# Mutations in a minibinder against an Exiguobacterium cryptochrome/photolyase family protein

The target is a cryptochrome/photolyase family protein, or possibly one domain of it, from an unclassified Exiguobacterium.

Target sequence: MRSFWIFGNQLSHELELFNHIEEDDVIVMIEATSRSTWRPYHKQKLVLIFSAMRHFAEELREKGYTVDYHEADSFQDAWDDHFKRYEPEATHYTAVTDVAMEKKLRQFGKKYKLVEHSDVPLFYQIRREYSHF

Starting binder sequence: MEAFEEFLRSFAKALEEGASREELVDEFLRLFNKLSEEEVLEELEEEAREGGSIFDVLGHYFLEAVRRRRAQ

Co-folded model of the target and the binder:
Amino acid sequence: MRSFWIFGNQLSHELELFNHIEEDDVIVMIEATSRSTWRPYHKQKLVLIFSAMRHFAEELREKGYTVDYHEADSFQDAWDDHFKRYEPEATHYTAVTDVAMEKKLRQFGKKYKLVEHSDVPLFYQIRREYSHF
Amino acid sequence: MEAFEEFLRSFAKALEEGASREELVDEFLRLFNKLSEEEVLEELEEEAREGGSIFDVLGHYFLEAVRRRRAQ
């Protein structure tokens, strides 16, 4: 079985990633405190972000996906727990544009087998709506 | 912008209460009665410059709302 990691900036049902998910595969989502404290945010904005992630996880469960949702101090802690439970053969994710997250994924790739998928970044999707008259 | 800040609070509450995706997109559609699409996009881009997470969360709903308006 395989794991599919969906990040908090990828809360879209239109991700190409979903075309690859099979019945025994597991979606993993990680609500990590270390990411939320890396930059100063208003407390209310952090609640919005985490509420949206939890909401998306419930939408996926309603569609019949298995979602392993973690609230953890770090991505590493959550991932180690996920791996211990599921022992996935590979971890699939959609490419990110965040430099800090790219660095973390490269570090994870040294320990875990990662498979990167491509999709159109949200910023460019929005720009296409405004690039016409 | 006060209308955008009020929207953020309303949207967060709707998420916590388990609103459907359609209801959440409707929250954006109602915001367009107060702010233009361009004004809302400016607020989202400001959030992107300040850390990105609000842009990433709301942008998918924003995009769906815009597309829905244009399909009418």

All structures and binding outcomes described here are computed predictions, not measurements.

## E to H at position 47

Mutating E to H at position 47, in the binder's third helix, decreases predicted affinity relative to the starting design. E47 forms a salt bridge with target K45. Histidine still touches that lysine but is mostly uncharged, so the lost charge pairing probably explains the result. The starting design remains the incumbent.

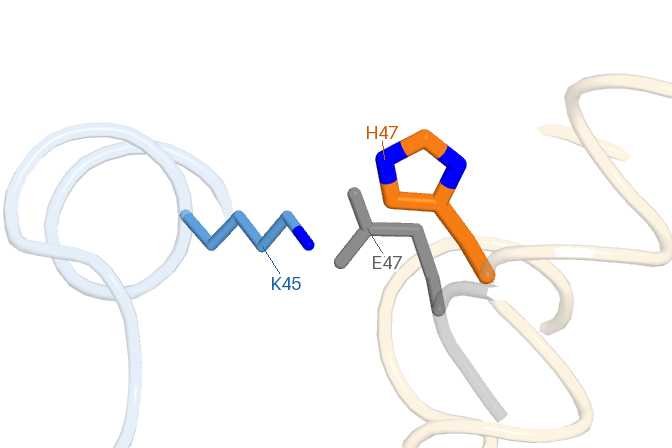
E to H at position 47 beside target K45, with the old side chain in gray, the new one in orange and the target in blue. Dashes in these pictures mark polar contacts in a single prediction; the discussion ignores those that don't recur across predictions.

## L to I at position 24

The variant with L to I at position 24, in the second helix, underperforms in silico by a wide margin. L24 rests against target H55, but the variant cannot be placed reliably on the target, so its contacts are unknown. Isoleucine branches closer to the backbone, which may not suit a site fitted to leucine. L24 stays.

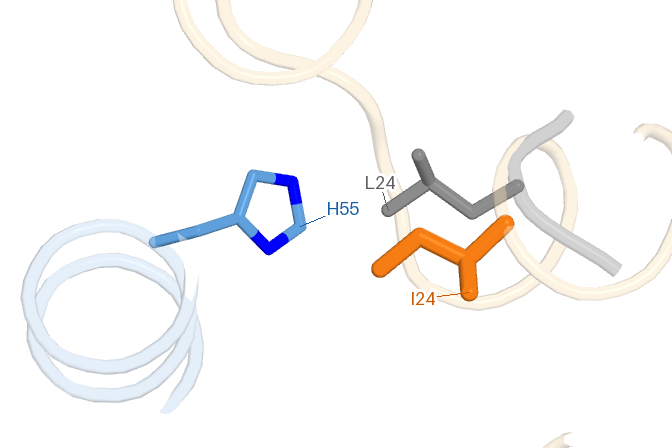
L to I at position 24 near target H55, with the variant overlaid on the earlier design's pose.

## R to Y at position 67

Changing R to Y at position 67, in the fourth helix, is predicted to be deleterious. Arginine forms a salt bridge with target E129, whereas tyrosine lies against target F133. Elsewhere, binder R21 loses its salt bridge to target E59. New contacts with target Y130 and F133 apparently do not repay the lost charge pairs, and the mutation is dropped.

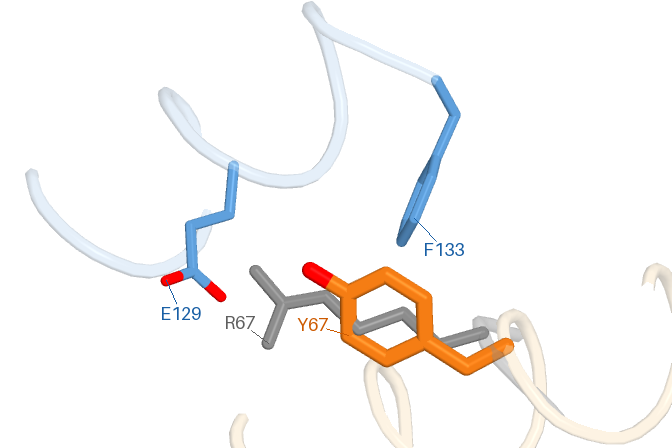
R to Y at position 67 with target E129 and F133, the old binder overlaid on the new pose.

## F to M at position 55 and R to Q at position 70

Together, F to M at position 55 and R to Q at position 70 give a predicted loss. Both lie in the fourth helix. F55 covers target L122, F123 and I126, and methionine no longer reaches L122. R70 pairs with the charge of target E129 and hydrogen-bonds to its backbone, while glutamine makes no lasting target contact. Either change could be responsible, and neither is kept.

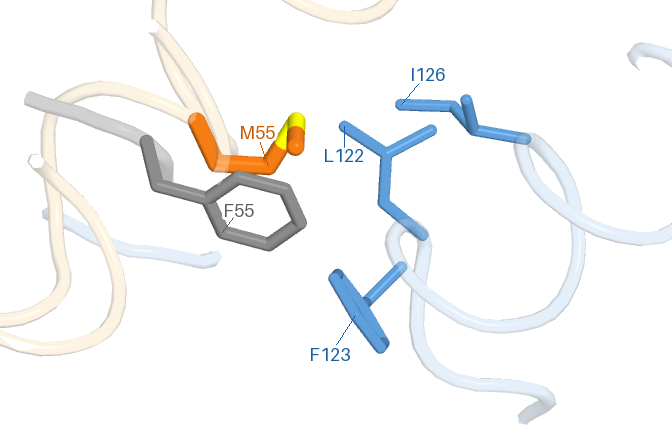
F to M at position 55 with target L122, F123 and I126.

## S to G at position 53

Predicted affinity increases with S to G at position 53, in the loop before the fourth helix. Serine sits against target I49, which glycine only grazes, so added contact does not account for the gain. Glycine may ease the turn or remove a polar group from a nonpolar surface. This variant becomes the incumbent.

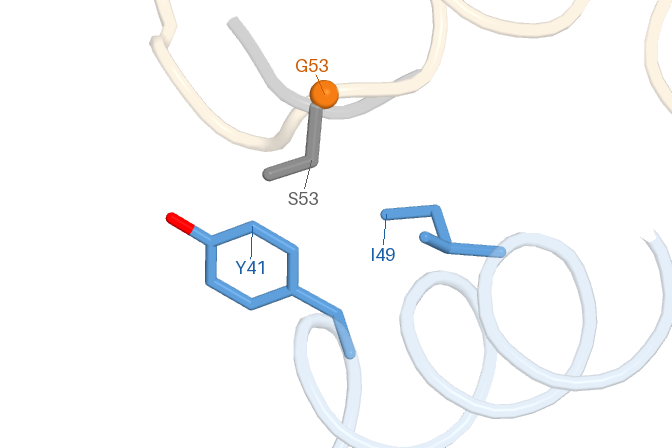
S to G at position 53 near target Y41 and I49.

## S to G at position 36

The mutation S to G at position 36, in the loop before the third helix, is expected to enhance affinity. Neither residue makes a persistent contact with the target, so the interface offers no explanation. Glycine's wider range of backbone angles may suit this turn. G36 joins G53 in the incumbent.

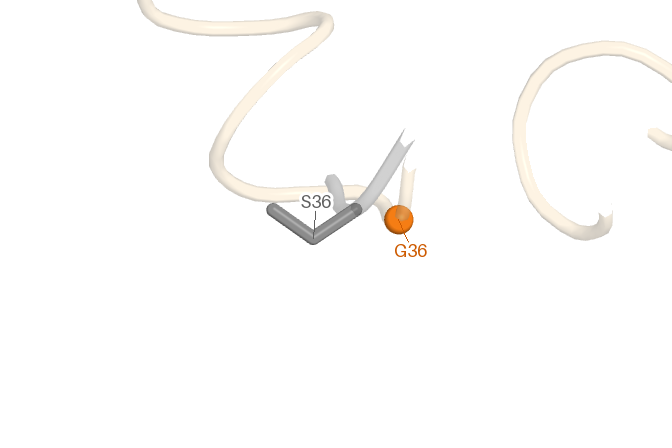
S to G at position 36, with no target residue close enough to be drawn.

## F to L at position 11

A large predicted loss follows F to L at position 11, in the first helix. Both side chains touch target L48, and binder E45 even gains a salt bridge to target R127, so the contacts say little about the cause. The larger ring may fill space that leucine leaves empty, at the interface or within the binder. F11 is retained.

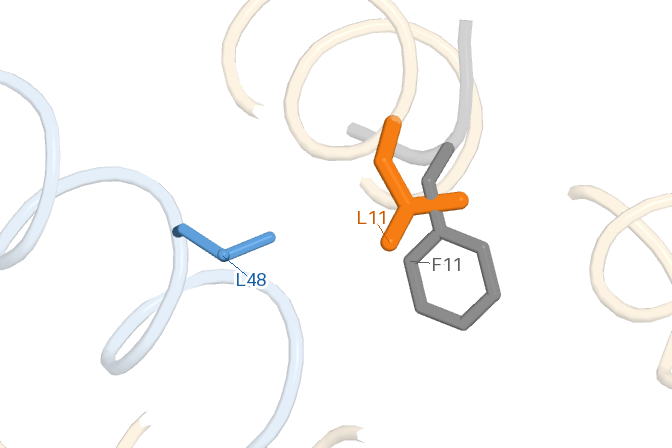
F to L at position 11 beside target L48.

## R to K at position 21 and E to L at position 37

Combining R to K at position 21 with E to L at position 37 sharply decreases predicted affinity. In the second helix, R21 touches target H13 and forms a salt bridge with target E59; the shorter lysine keeps the charge but holds neither contact. In the third helix, leucine touches target Y130 and F133 but cannot reproduce the hydrogen bond from E37 to Y130. Binder R70 also loses its bond to the backbone of target E129. The mutations' separate shares are unresolved, and both are discarded.

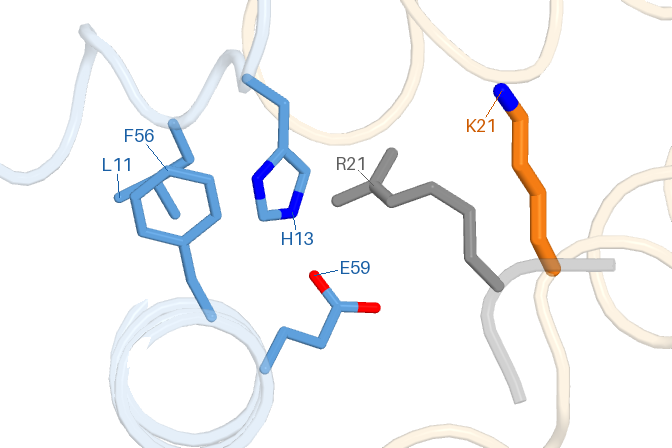
R to K at position 21 with target L11, H13, F56 and E59.

## L to F at position 24

With L to F at position 24, the variant greatly underperforms the incumbent in silico. Phenylalanine touches target H55 just as leucine does, so no missing contact explains the drop. Since isoleucine also fares poorly, this second-helix site seems to need leucine's particular shape, and hydrophobicity alone is insufficient. The incumbent is unchanged.

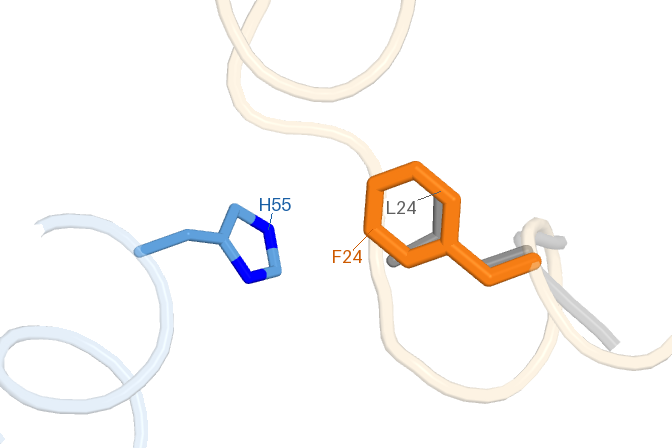
L to F at position 24 beside target H55.

## L to N at position 63

Substituting L to N at position 63, in the fourth helix, is expected to reduce affinity. Leucine spans target Q125, I126 and E129, while the polar asparagine touches only I126. The hydrogen bond between binder E37 and target Y130 also disappears. Poorer nonpolar coverage of this target helix is a plausible cause, and L63 stays.

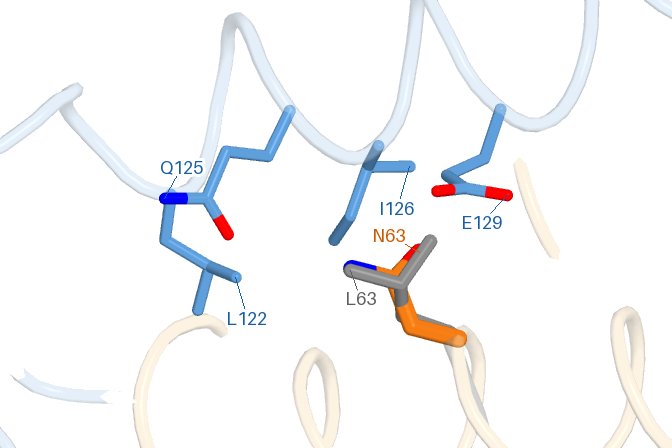
L to N at position 63 with target L122, Q125, I126 and E129.

## F to L at position 62

Predicted affinity decreases with F to L at position 62, also in the fourth helix. Leucine keeps the ring's partners, target I126 and Y130, but offers them less surface. Nearby, the hydrogen bond from binder E37 to Y130 gives way to one involving backbone, and binder R70 loses its salt bridge to target E129. The ring may therefore help position its neighbors, and it is retained.

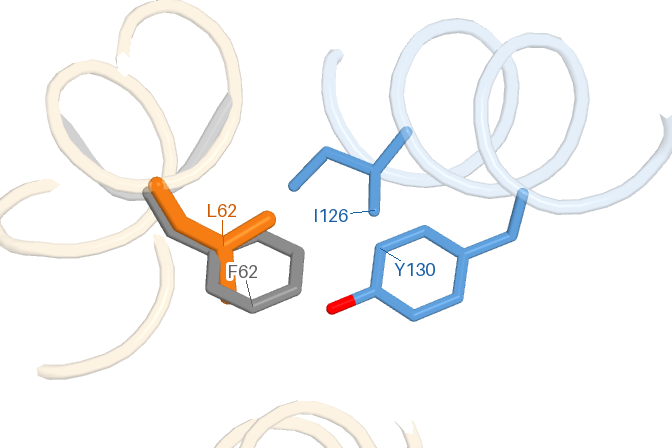
F to L at position 62 with target I126 and Y130.

## V to H at position 66

The mutation V to H at position 66, in the fourth helix, is predicted to be neutral. Valine touches target E129, and histidine extends to target Y130 as well. Meanwhile, binder L63 loses contact with target Q125, so gains and losses may cancel. The incumbent keeps V66.

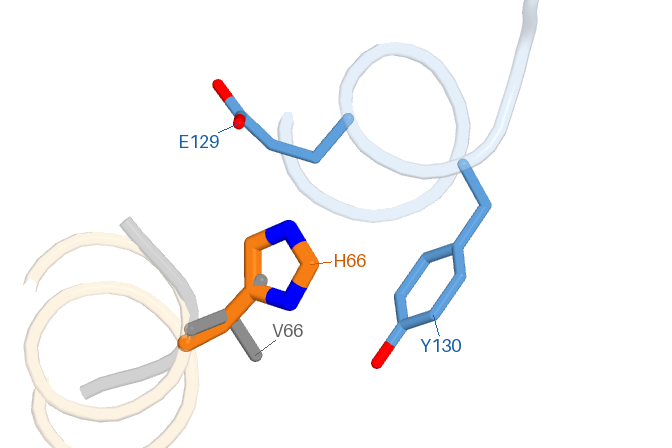
V to H at position 66 with target E129 and Y130.

## H to M at position 60 and L to R at position 63

The fourth-helix pair of H to M at position 60 and L to R at position 63 underperforms in silico. Methionine keeps histidine's contacts with target S12 and L122 but trades target L11 for E14. Arginine still touches target I126, adds salt bridges to target E14 and E129, and hydrogen-bonds to target Q125. However, the hydrogen bonds from binder E37 to target Y130 and from binder R70 to the E129 backbone are lost. The new polar contacts may not offset these losses and the cost of shedding water. Neither mutation can be singled out, and neither is carried forward.

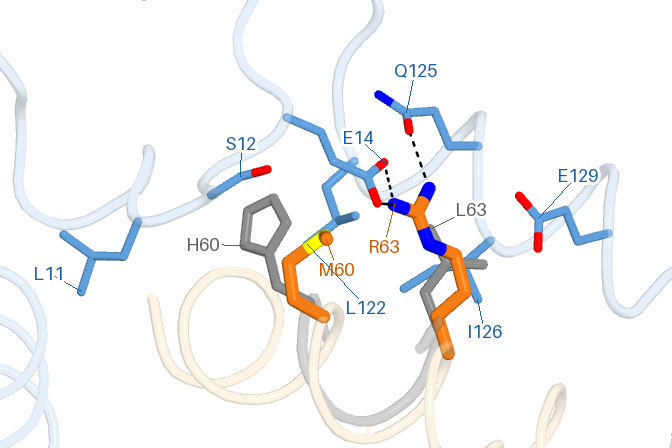
H to M at position 60 and L to R at position 63, with target L11, S12, E14, L122, Q125, I126 and E129.

## A to K at position 19

Changing A to K at position 19, in the loop between the first two helices, is predicted to be beneficial. The backbone hydrogen bond to target H55 persists and lysine adds no contact, leaving the gain unexplained by the interface. A charged side chain may simply suit this loop, or help balance an acidic binder. K19 enters the incumbent.

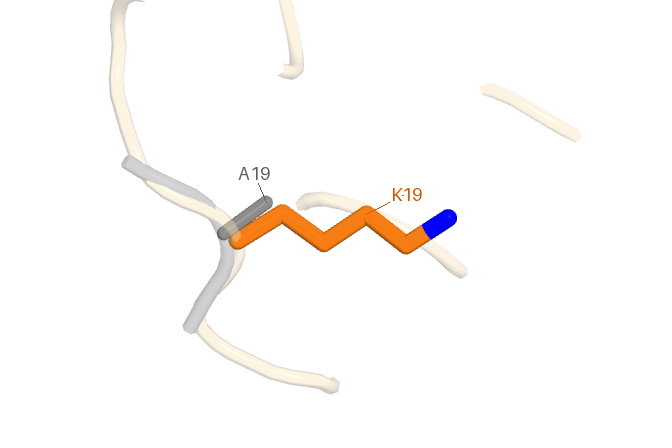
A to K at position 19, with no target residue drawn.

## A to E at position 3 and L to M at position 8

A predicted gain accompanies A to E at position 3 together with L to M at position 8, both in the first helix. Position 3 has no stable target contact before or after. L8 only brushes target L48, whereas the longer, flexible methionine settles against it. That fuller contact may help, as may glutamate's favorable charge near a helix's N-terminus, but the effects are not separated. Both mutations join the incumbent.

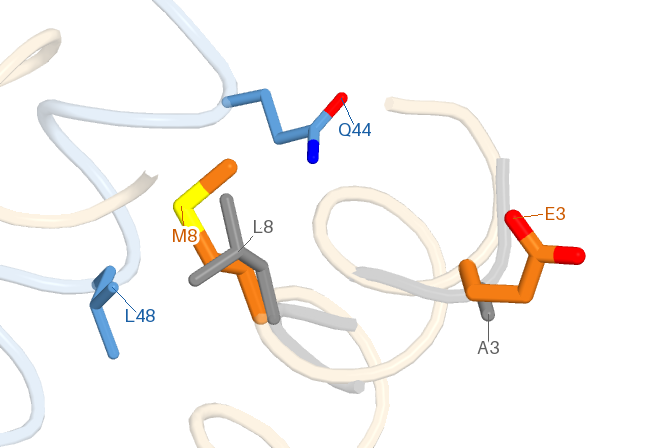
A to E at position 3 and L to M at position 8, with target Q44 and L48.

## F to L at position 55

On its own, F to L at position 55 is expected to reduce affinity. Phenylalanine lies across target L122, F123 and I126, while leucine misses F123 and only skims the others. Like the earlier methionine, it covers less of this hydrophobic patch, suggesting that a broad aromatic ring fits best. F55 stays.

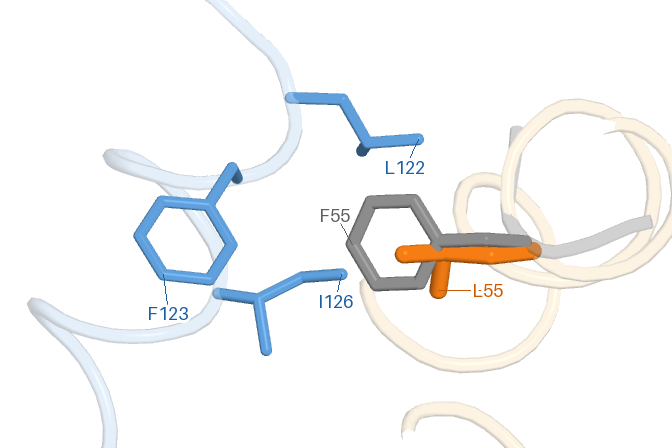
F to L at position 55 with target L122, F123 and I126.

## R to Q at position 21

Mutating R to Q at position 21 is predicted to be deleterious. The salt bridge to target E59 dwindles to marginal contact, and new hydrogen bonds from binder E5 and R9 to target Q44 do not appear to compensate. Lysine also lost this bridge in the earlier paired variant, so arginine's reach probably matters along with its charge. R21 is retained.

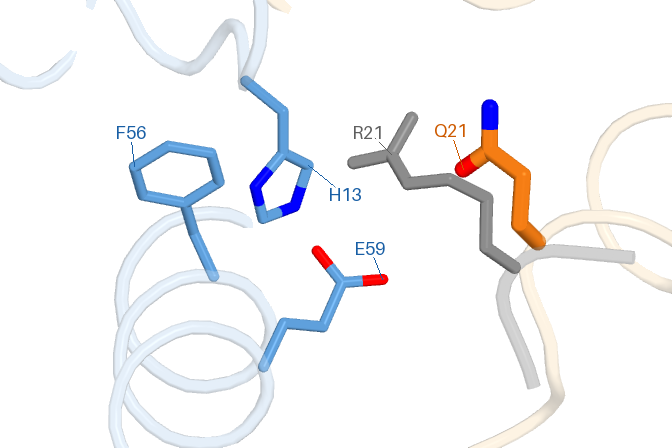
R to Q at position 21 with target H13, F56 and E59.

## The final design

The best design carries E3, M8, K19, G36 and G53. It far outperforms the starting design in silico, and its interface is modelled with confidence.

Final binder sequence: MEEFEEFMRSFAKALEEGKSREELVDEFLRLFNKLGEEEVLEELEEEAREGGGIFDVLGHYFLEAVRRRRAQ

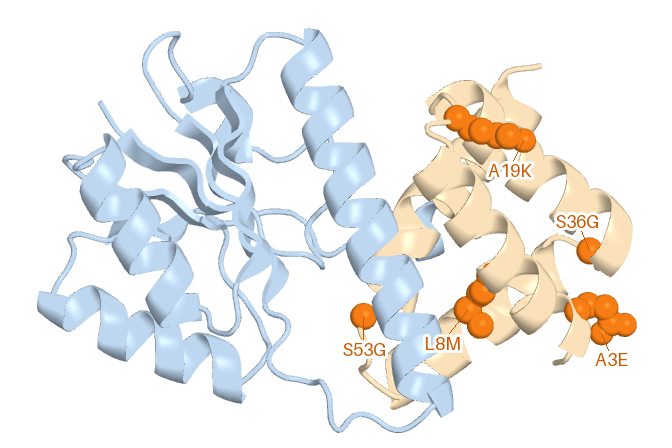
The final complex, with the target in pale blue, the binder in pale orange and side chains that differ from the start as orange spheres.

## What the predictions favor against this target

The predictions favor broad nonpolar coverage of two helical target surfaces. On the surface from L122 to Y130, they favor aromatic rings at binder positions 55 and 62 and leucine at 63, all converging on target I126. On the other, binder M8, A12, I54, V57 and L58 cover target L48, I49 and A52, while binder L15 and L24 meet target H55. Of these, only positions 8 and 24 are varied, and 24 prefers leucine to either alternative tried. Binder position 11 favors phenylalanine over leucine, although it is not among the final design's main contacts.

Around these patches, the predictions favor complementary charges: arginine at binder position 21 for target E59, glutamate at 47 for target K45, and arginine at 67 for target E129. Binder R70 with target E129, binder E37 with target Y130 and binder H60 with target L11, S12 and L122 also look worth preserving, though each is mutated only in combination. In the loops, glycine at 36 and 53 and lysine at 19 bring predicted gains without new contacts.

The changes to avoid are shrinking the aromatic residues, reshaping L24, making position 63 polar and breaking the established salt bridges. An added contact is no guarantee of a predicted gain: the salt bridge from binder E45 to target R127 appears in the final design, but also in several variants that underperform in silico.